A phenylalanine on one strand of the target, Conserved domain protein, sits amid isoleucines and a valine, just ahead of a loop with two consecutive prolines. A nanobody covers this hydrophobic patch using all three CDRs and a framework leucine. Every structure and binding change here is a computational prediction, not an observation.

Target sequence: MKVVVKLFGGIKSEKDFPRNEEKDLIVETEKPLTIYELIDFLSLNKKPFIVVLNGVILTNLSIQIKDGDEISLFPPIAGG

Starting nanobody, numbered sequentially along the chain: QLQLVESGGGLVQPGGSLRLSCEASGFTFSLYFMAWYRQAPGKQRELVAFISFGDDTLYADSVKGRFTISRDNAKNTVYLQMNSLRPEDTAIYYCAKISQDSGGRVTQYWGKGTPVTVSS

Computed backbone of the complex, before any changes:
């Protein structure tokens, strides 16, 4: 499984990942992950990020990502 | 009370342009994400454009390069500049406030919508 992850608003992963020409993270795993598991895999603080999956703002972060997905993370709204 | 009032919709020929506006009241506008959605007859409402409380934006693939979302926090207004309009852009366009509840779940508050028709 290989996905592209875009981090906005100063969100940074402490792990090294390959990046594309636009500096988006390229994340490759053997198993599919949920959005929750992806956030953990990226070693990000467990905050209620705003998550956009393939142009859709998610209300449920238990959704399993699949090969070729594009995920964007934004900082929490009002008191993250 | 919380209000979102869209304007600027209308009838336009293919290739034309429209600028939608959404005036917000009843909340601290600069603290929230704003979005434009659209709903064509017989279809589900879909995200068109999204803007964070900074300048970060996202667009649906179908509108990239043609539409531009922007915001003016001093006027409590979000805009959608729509260029190179096509018949498939025909829909009711809705302004949305993007919020999170106490559990971090994303919620949306919708305006009444402004109709856009692209037809020769």
């Amino acid at each position: 499984m290989k996905v592209v992850v875009k981090l906005f608003g100063g969100i940074k992963s402490e792990k090294d990942f390959p990046r594309n020409e636009e500096k988006d993270l390229i994340v490759e795993t053997e198993k599919p992950l949920t959005i929750y598991e992806l956030i953990d895999f990226l070693s990000l603080n467990k905050k209620p990020f705003i998550v956009v999956l393939n142009g859709v703002i998610l209300t449920n972060l238990s959704i399993q990502i699949k090969d070729g997905d594009e995920i964007s993370l934004f900082p929490p709204i009002a008191g993250g | 009370q919380l209000q979102l009032v869209e304007s600027g919709g209308g009838l336009v020929q293919p290739g034309g342009s429209l600028r939608l506006s959404c005036e917000a009241s009843g909340f601290t506008f600069s603290l929230y994400f704003m979005a434009w959605y659209r709903q064509a007859p017989g279809k589900q409402r879909e995200l068109v454009a999204f803007i964070s409380f900074g300048d970060d934006t996202l667009y649906a693939d179908s509108v990239k390069g043609r539409f531009t979302i922007s915001r003016d926090n001093a006027k409590n207004t979000v805009y959608l500049q729509m260029n190179s309009l096509r018949p498939e852009d025909t829909a009711i366009y809705y302004c949305a406030k993007i919020s999170q509840d106490s559990g971090g779940r994303v919620t949306q508050y919708w305006g009444k919508g402004t109709p856009v028709t692209v037809s020769s």

## Trial 1: R105D/V106T

The R105D/V106T variant is predicted to be a worse binder than its parent, the starting design. In CDR3, V106 packs against target I57 and T59, while R105 only grazes T59. The variant cannot be placed reliably, so its contacts offer no explanation.

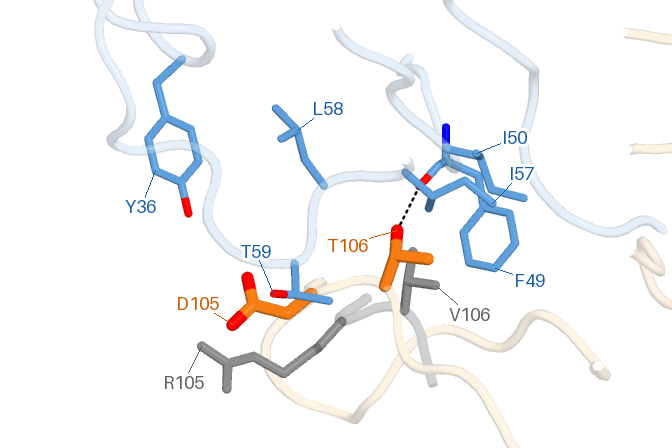
R105D/V106T near target I57, L58 and T59, with old side chains gray, new ones orange and target residues blue. These views use one predicted model apiece and draw its polar contacts as dashes; the text counts only contacts that most of the models share.

## Trial 2: F50Y/S52K/L58I

With F50Y/S52K/L58I, predicted affinity falls sharply. All three original CDR2 residues lie against target F74, with F50 also reaching target I57 and L58 reaching target V52. No dependable pose emerges. A hydroxyl, a long charged chain or altered branching could each disturb this hydrophobic cluster.

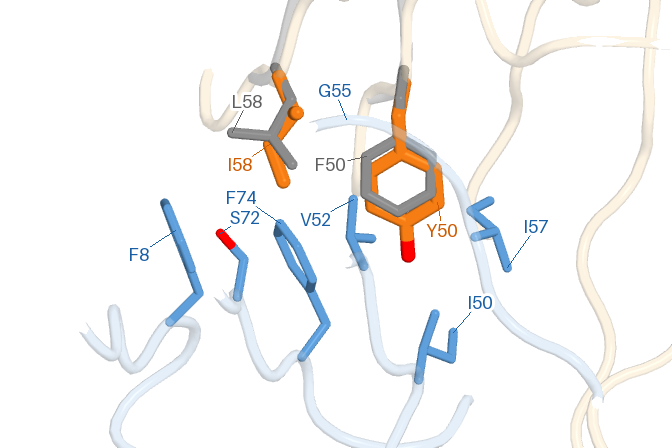
F50Y and L58I beside target V52, I57 and F74.

## Trial 3: V106N

Modeling suggests that V106N costs the binder a great deal of affinity. The new complex is uncertain, but asparagine puts a polar amide where valine meets target I57 and T59, plausibly a poor match for the isoleucine.

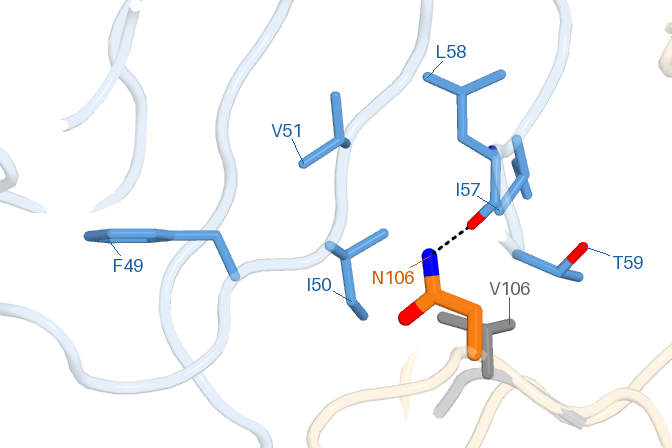
V106N with target I50, I57, L58 and T59.

## Trial 4: R105Q

The R105Q variant is expected to bind less strongly. Glutamine removes a positive charge from CDR3, but the arginine hardly reaches target T59 and the variant has no trustworthy pose, so the loss goes unexplained.

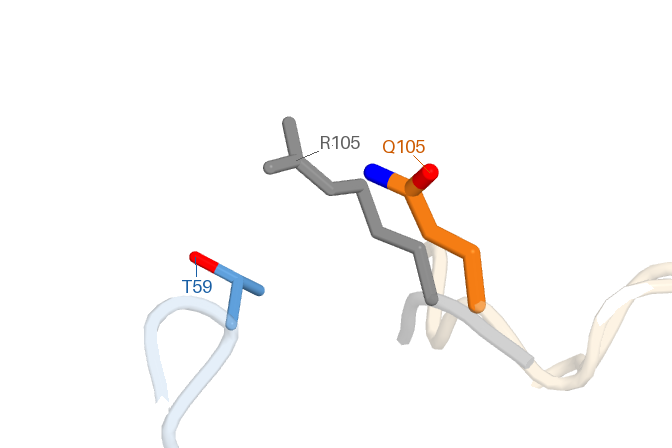
R105Q next to target T59.

## Trial 5: L58N/Q100W

L58N/Q100W gives a far worse predicted binder than the parent. Binder L58 covers target V52 and F74, while Q100 in CDR3 hydrogen-bonds to the backbone of target P48 and I77. The variant's placement is unresolved. Asparagine would sacrifice hydrophobic surface and tryptophan cannot reproduce glutamine's donor and acceptor pair, so either may be responsible.

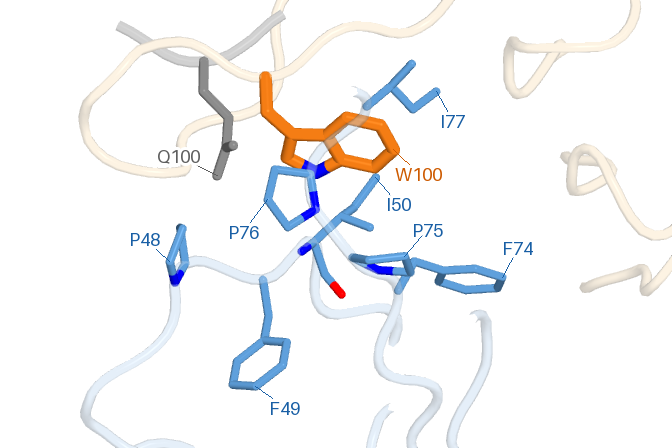
Q100W among target P48, I50 and I77.

## Trial 6: Y32M/F53Y

When Y32M/F53Y is made, computed affinity climbs. In CDR1, methionine keeps the tyrosine's contact with target I77. In CDR2, F53 only brushes target P75 and P76, whereas Y53 hydrogen-bonds to the P76 backbone and packs against I77. The added hydroxyl is an attractive explanation, though neither substitution is tested alone. This variant becomes the parent.

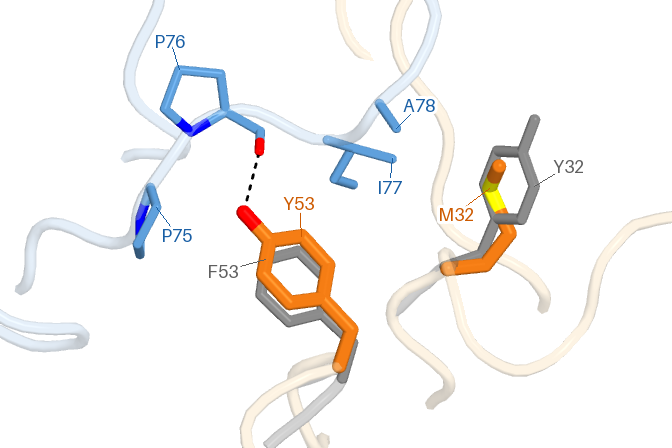
Y32M/F53Y along target P75, P76, I77 and A78.

## Trial 7: Q100I/V106T

In the model, Q100I/V106T loses much of the parent's affinity. I100 packs against target P48, F49, I50 and P76 but gives up both backbone hydrogen bonds. T106 settles on target T59, which this parent's valine only skims, and binder L31 and I98 pick up target I77 and I50, respectively. The extra packing apparently cannot replace glutamine's polar bonds, although threonine may share the blame.

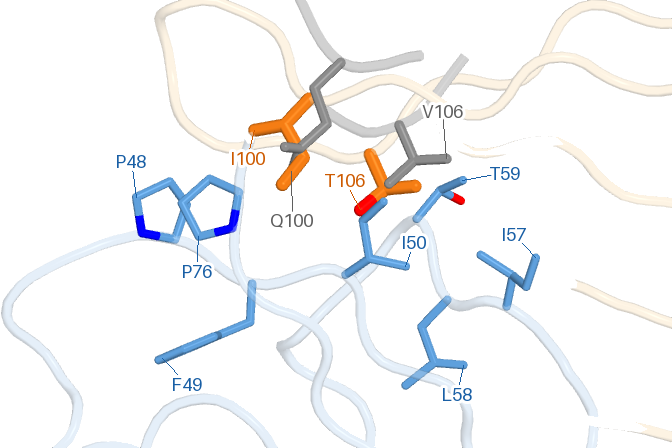
Q100I/V106T with target P48, F49, I50, T59 and P76.

## Trial 8: F33Y/G54D/V106T

The F33Y/G54D/V106T variant is predicted to bind about as strongly as the parent. Y33 in CDR1 keeps the ring's contacts with target I50, F74 and I77 and adds a hydrogen bond to the P75 backbone. D54 just reaches target G9, and T106 rests on target I50. Meanwhile, binder Y53 loses its packing on target I77, and binder D56 its bond to the G9 backbone. Gains and losses may cancel, and the parent stays.

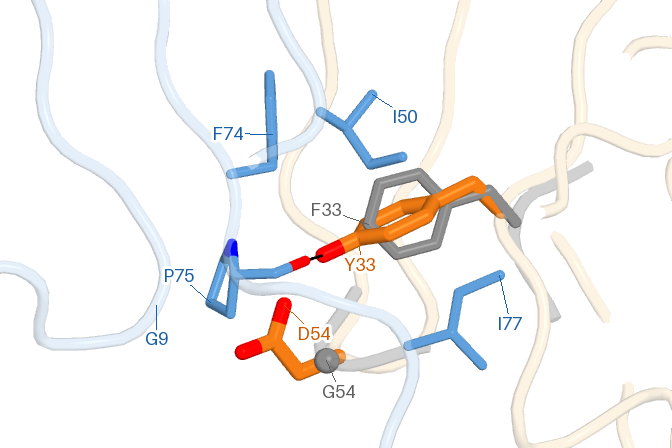
F33Y and G54D with target G9, I50, F74, P75 and I77.

## Trial 9: L31D

By prediction, the L31D variant is about as good a binder as the parent. Leucine and aspartate alike only graze target I77, suggesting that this CDR1 position is peripheral enough to accept a charge. The parent is unchanged.

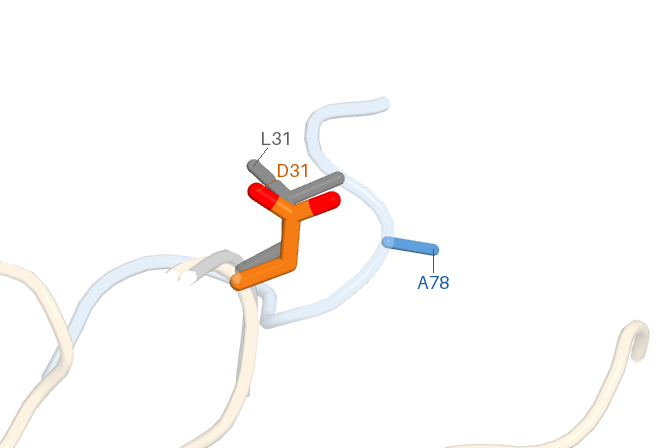
L31D near target A78.

## Trial 10: L31M/I98F

With L31M/I98F, modeled affinity drops steeply, and no reliable pose is found. Binder L31 is marginal to the interface, but I98 in CDR3 packs against target I57 and I77. A bulky ring could crowd that spot, although the pair does not isolate it.

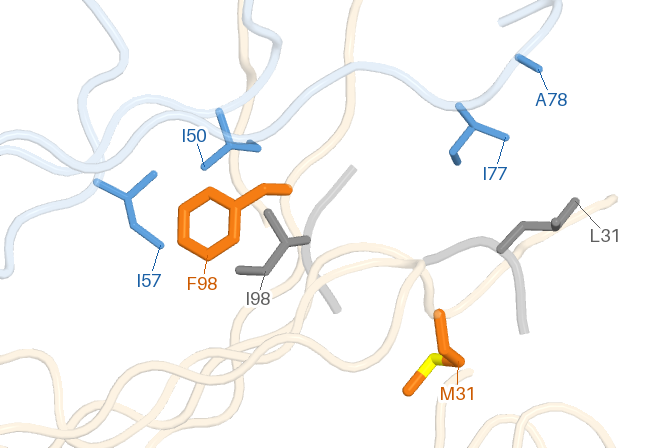
L31M/I98F with target I50, I57, I77 and A78.

## Trial 11: F33D/Y53F/Q100L

Modeling indicates that with F33D/Y53F/Q100L the binder loses affinity. D33 retains target I77 but lets go of I50 and F74. F53 packs against target P75, and L100 against target P48, F49 and I50, but neither side chain can hydrogen-bond to the backbone. Any of these losses could matter, and a new contact between binder V106 and target I57 seems insufficient to offset them.

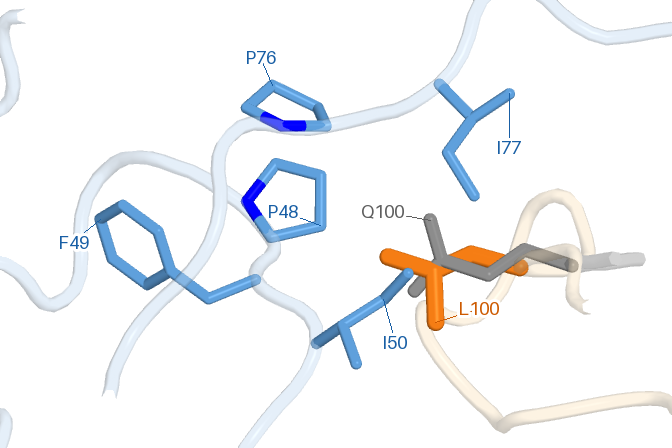
Q100L beside target P48, F49 and I50.

## Trial 12: L31D/G54D/R105Q

The L31D/G54D/R105Q variant is expected to bind more strongly. D31 still only brushes target I77, and D54 in CDR2 now grazes target G9. Q105 hydrogen-bonds to the backbone of target T59, where the parent's arginine has no stable contact. Binder Y53 and V106 also gain packing on target P75 and T59, respectively. The new bond may help, but R105Q alone is unfavorable in the starting design and L31D alone is neutral, so the benefit appears to depend on context. All three pass into the new parent.

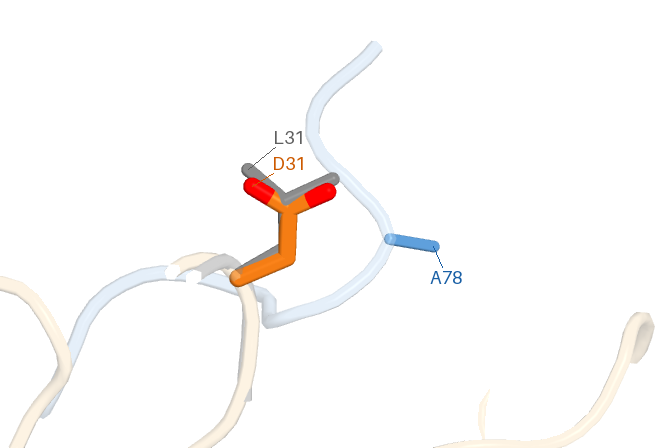
L31D alongside target A78.

## Trial 13: F33L/D56Y

F33L/D56Y yields a much poorer predicted binder than the parent. F33 spans target I50, F74 and I77, and D56 in CDR2 lies against target F8. Leucine may underfill the first site or tyrosine overcrowd the second, but without a credible pose both remain guesses.

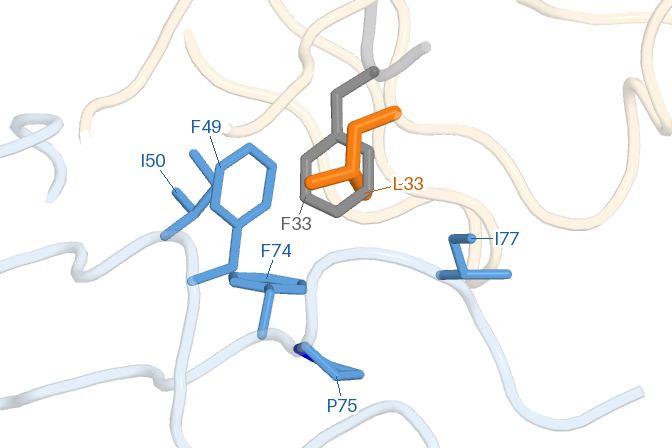
F33L facing target I50, F74 and I77.

## Trial 14: F50L

When F50L is made, predicted affinity rises. The binder's phenylalanine touches target I50, I57 and F74, and leucine keeps the latter two, while binder Y53 loses its packing on target P75. These losses do not explain a gain; perhaps a smaller aliphatic chain fits more comfortably beside the target's ring. L50 is carried forward.

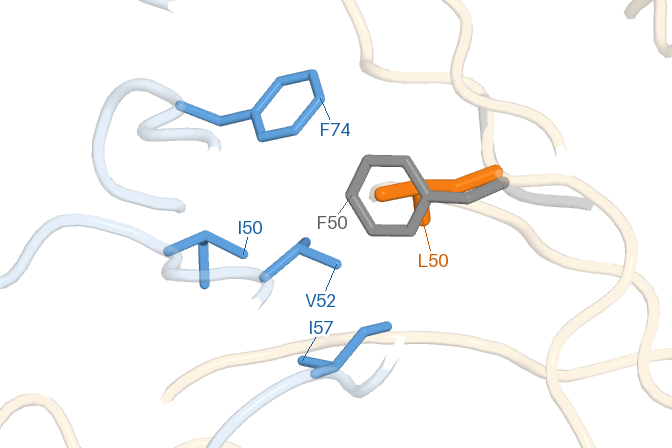
F50L among target I50, V52, I57 and F74.

## Trial 15: G104A

The model suggests that upon G104A the binder loses affinity heavily. Glycine lightly touches target P48, and alanine makes no lasting contact. That difference hardly accounts for the result, so CDR3 may need a backbone conformation that glycine adopts more easily.

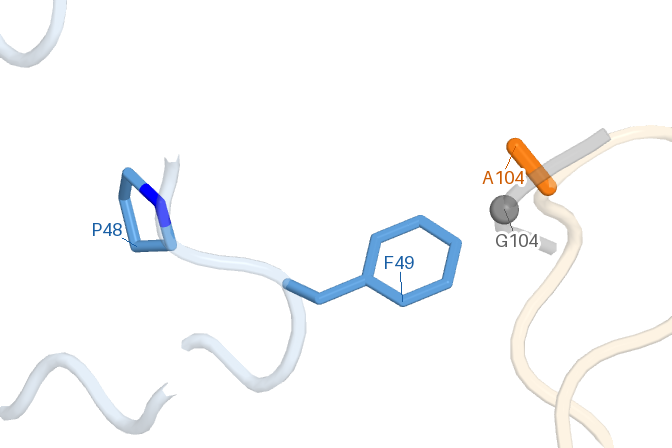
G104A near target P48 and F49.

## Trial 16: F33P/V106T

The F33P/V106T variant is predicted to bind far less strongly. P33 touches target I50 and P76 but abandons F74 and I77, while T106 trades target T59 for I57. Binder D31 gains contacts with target I77 and A78, yet binder L50 leaves I57, and Y53 and Q100 lose their bonds to target P76 and P48, respectively. Such widespread change suggests that proline distorts the binding surface, though its effect is not isolated.

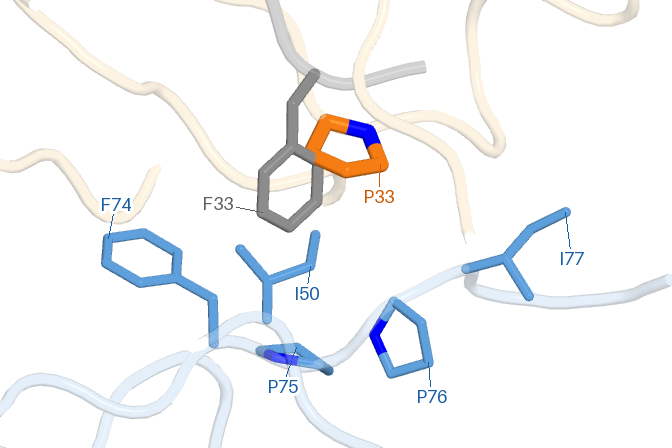
F33P with target I50, F74, P76 and I77.

## Trial 17: D56W/K97T

The D56W/K97T variant is computed to be a far worse binder than the parent. W56 packs against target F8 and G9 but lacks aspartate's hydrogen bond to the G9 backbone. In CDR3, T97 loses lysine's faint contact with target G80. Binder M32, L47 and L58 also slip off target I77, I57 and F74, respectively, despite some new packing elsewhere. Either substitution might be shifting how the nanobody sits.

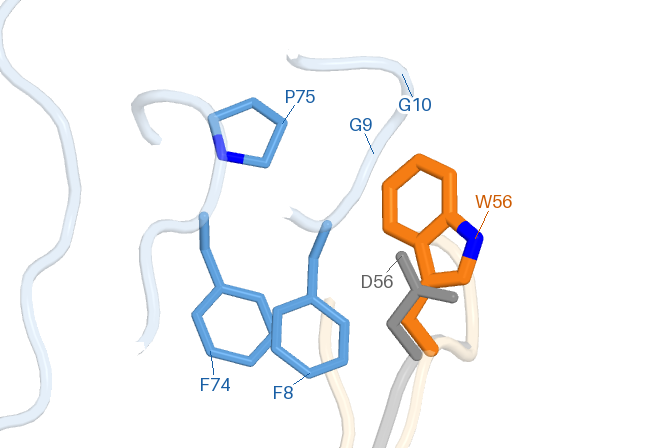
D56W beside target F8, G9 and F74.

## What this target wants

The best design comes from trial 14. It carries L31D/Y32M/F50L/F53Y/G54D/R105Q and is predicted to bind far better than the start, with a confidently modeled interface.

Final sequence: QLQLVESGGGLVQPGGSLRLSCEASGFTFSDMFMAWYRQAPGKQRELVALISYDDDTLYADSVKGRFTISRDNAKNTVYLQMNSLRPEDTAIYYCAKISQDSGGQVTQYWGKGTPVTVSS

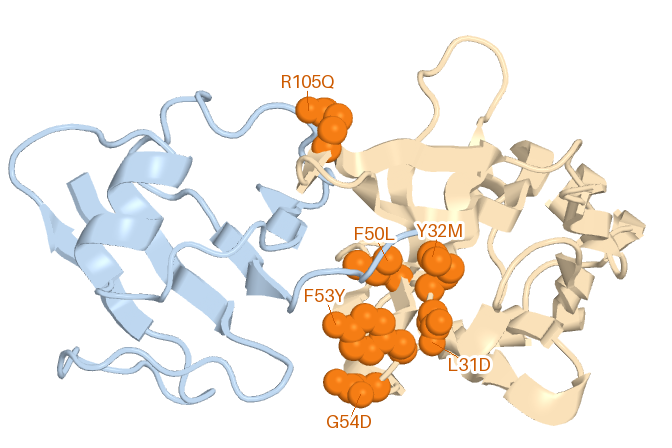
The final complex, with the target pale blue, the binder pale orange and side chains that differ from the start as orange spheres.

The predictions favor well-fitted hydrophobic cover for target I50, V52, I57, F74 and I77. The binder supplies it with an aromatic ring at 33, flanked by M32, L47, L50, L58 and I98 and the small S52. At position 50, leucine is preferred to phenylalanine.

Around this core, they favor polar side chains that reach the target's backbone: binder Q100 to P48 and I77, Y53 to P76, D56 to G9 and, in the final context, Q105 to T59. Peripheral binder positions 31 and 54 accept aspartate.

The clearest substitutions to avoid are G104A and V106N, each predicted to be very costly alone. Evidence from combinations also argues against removing the ring at 33, replacing Q100 with a hydrophobic residue, or putting bulky aromatics at 56 or 98.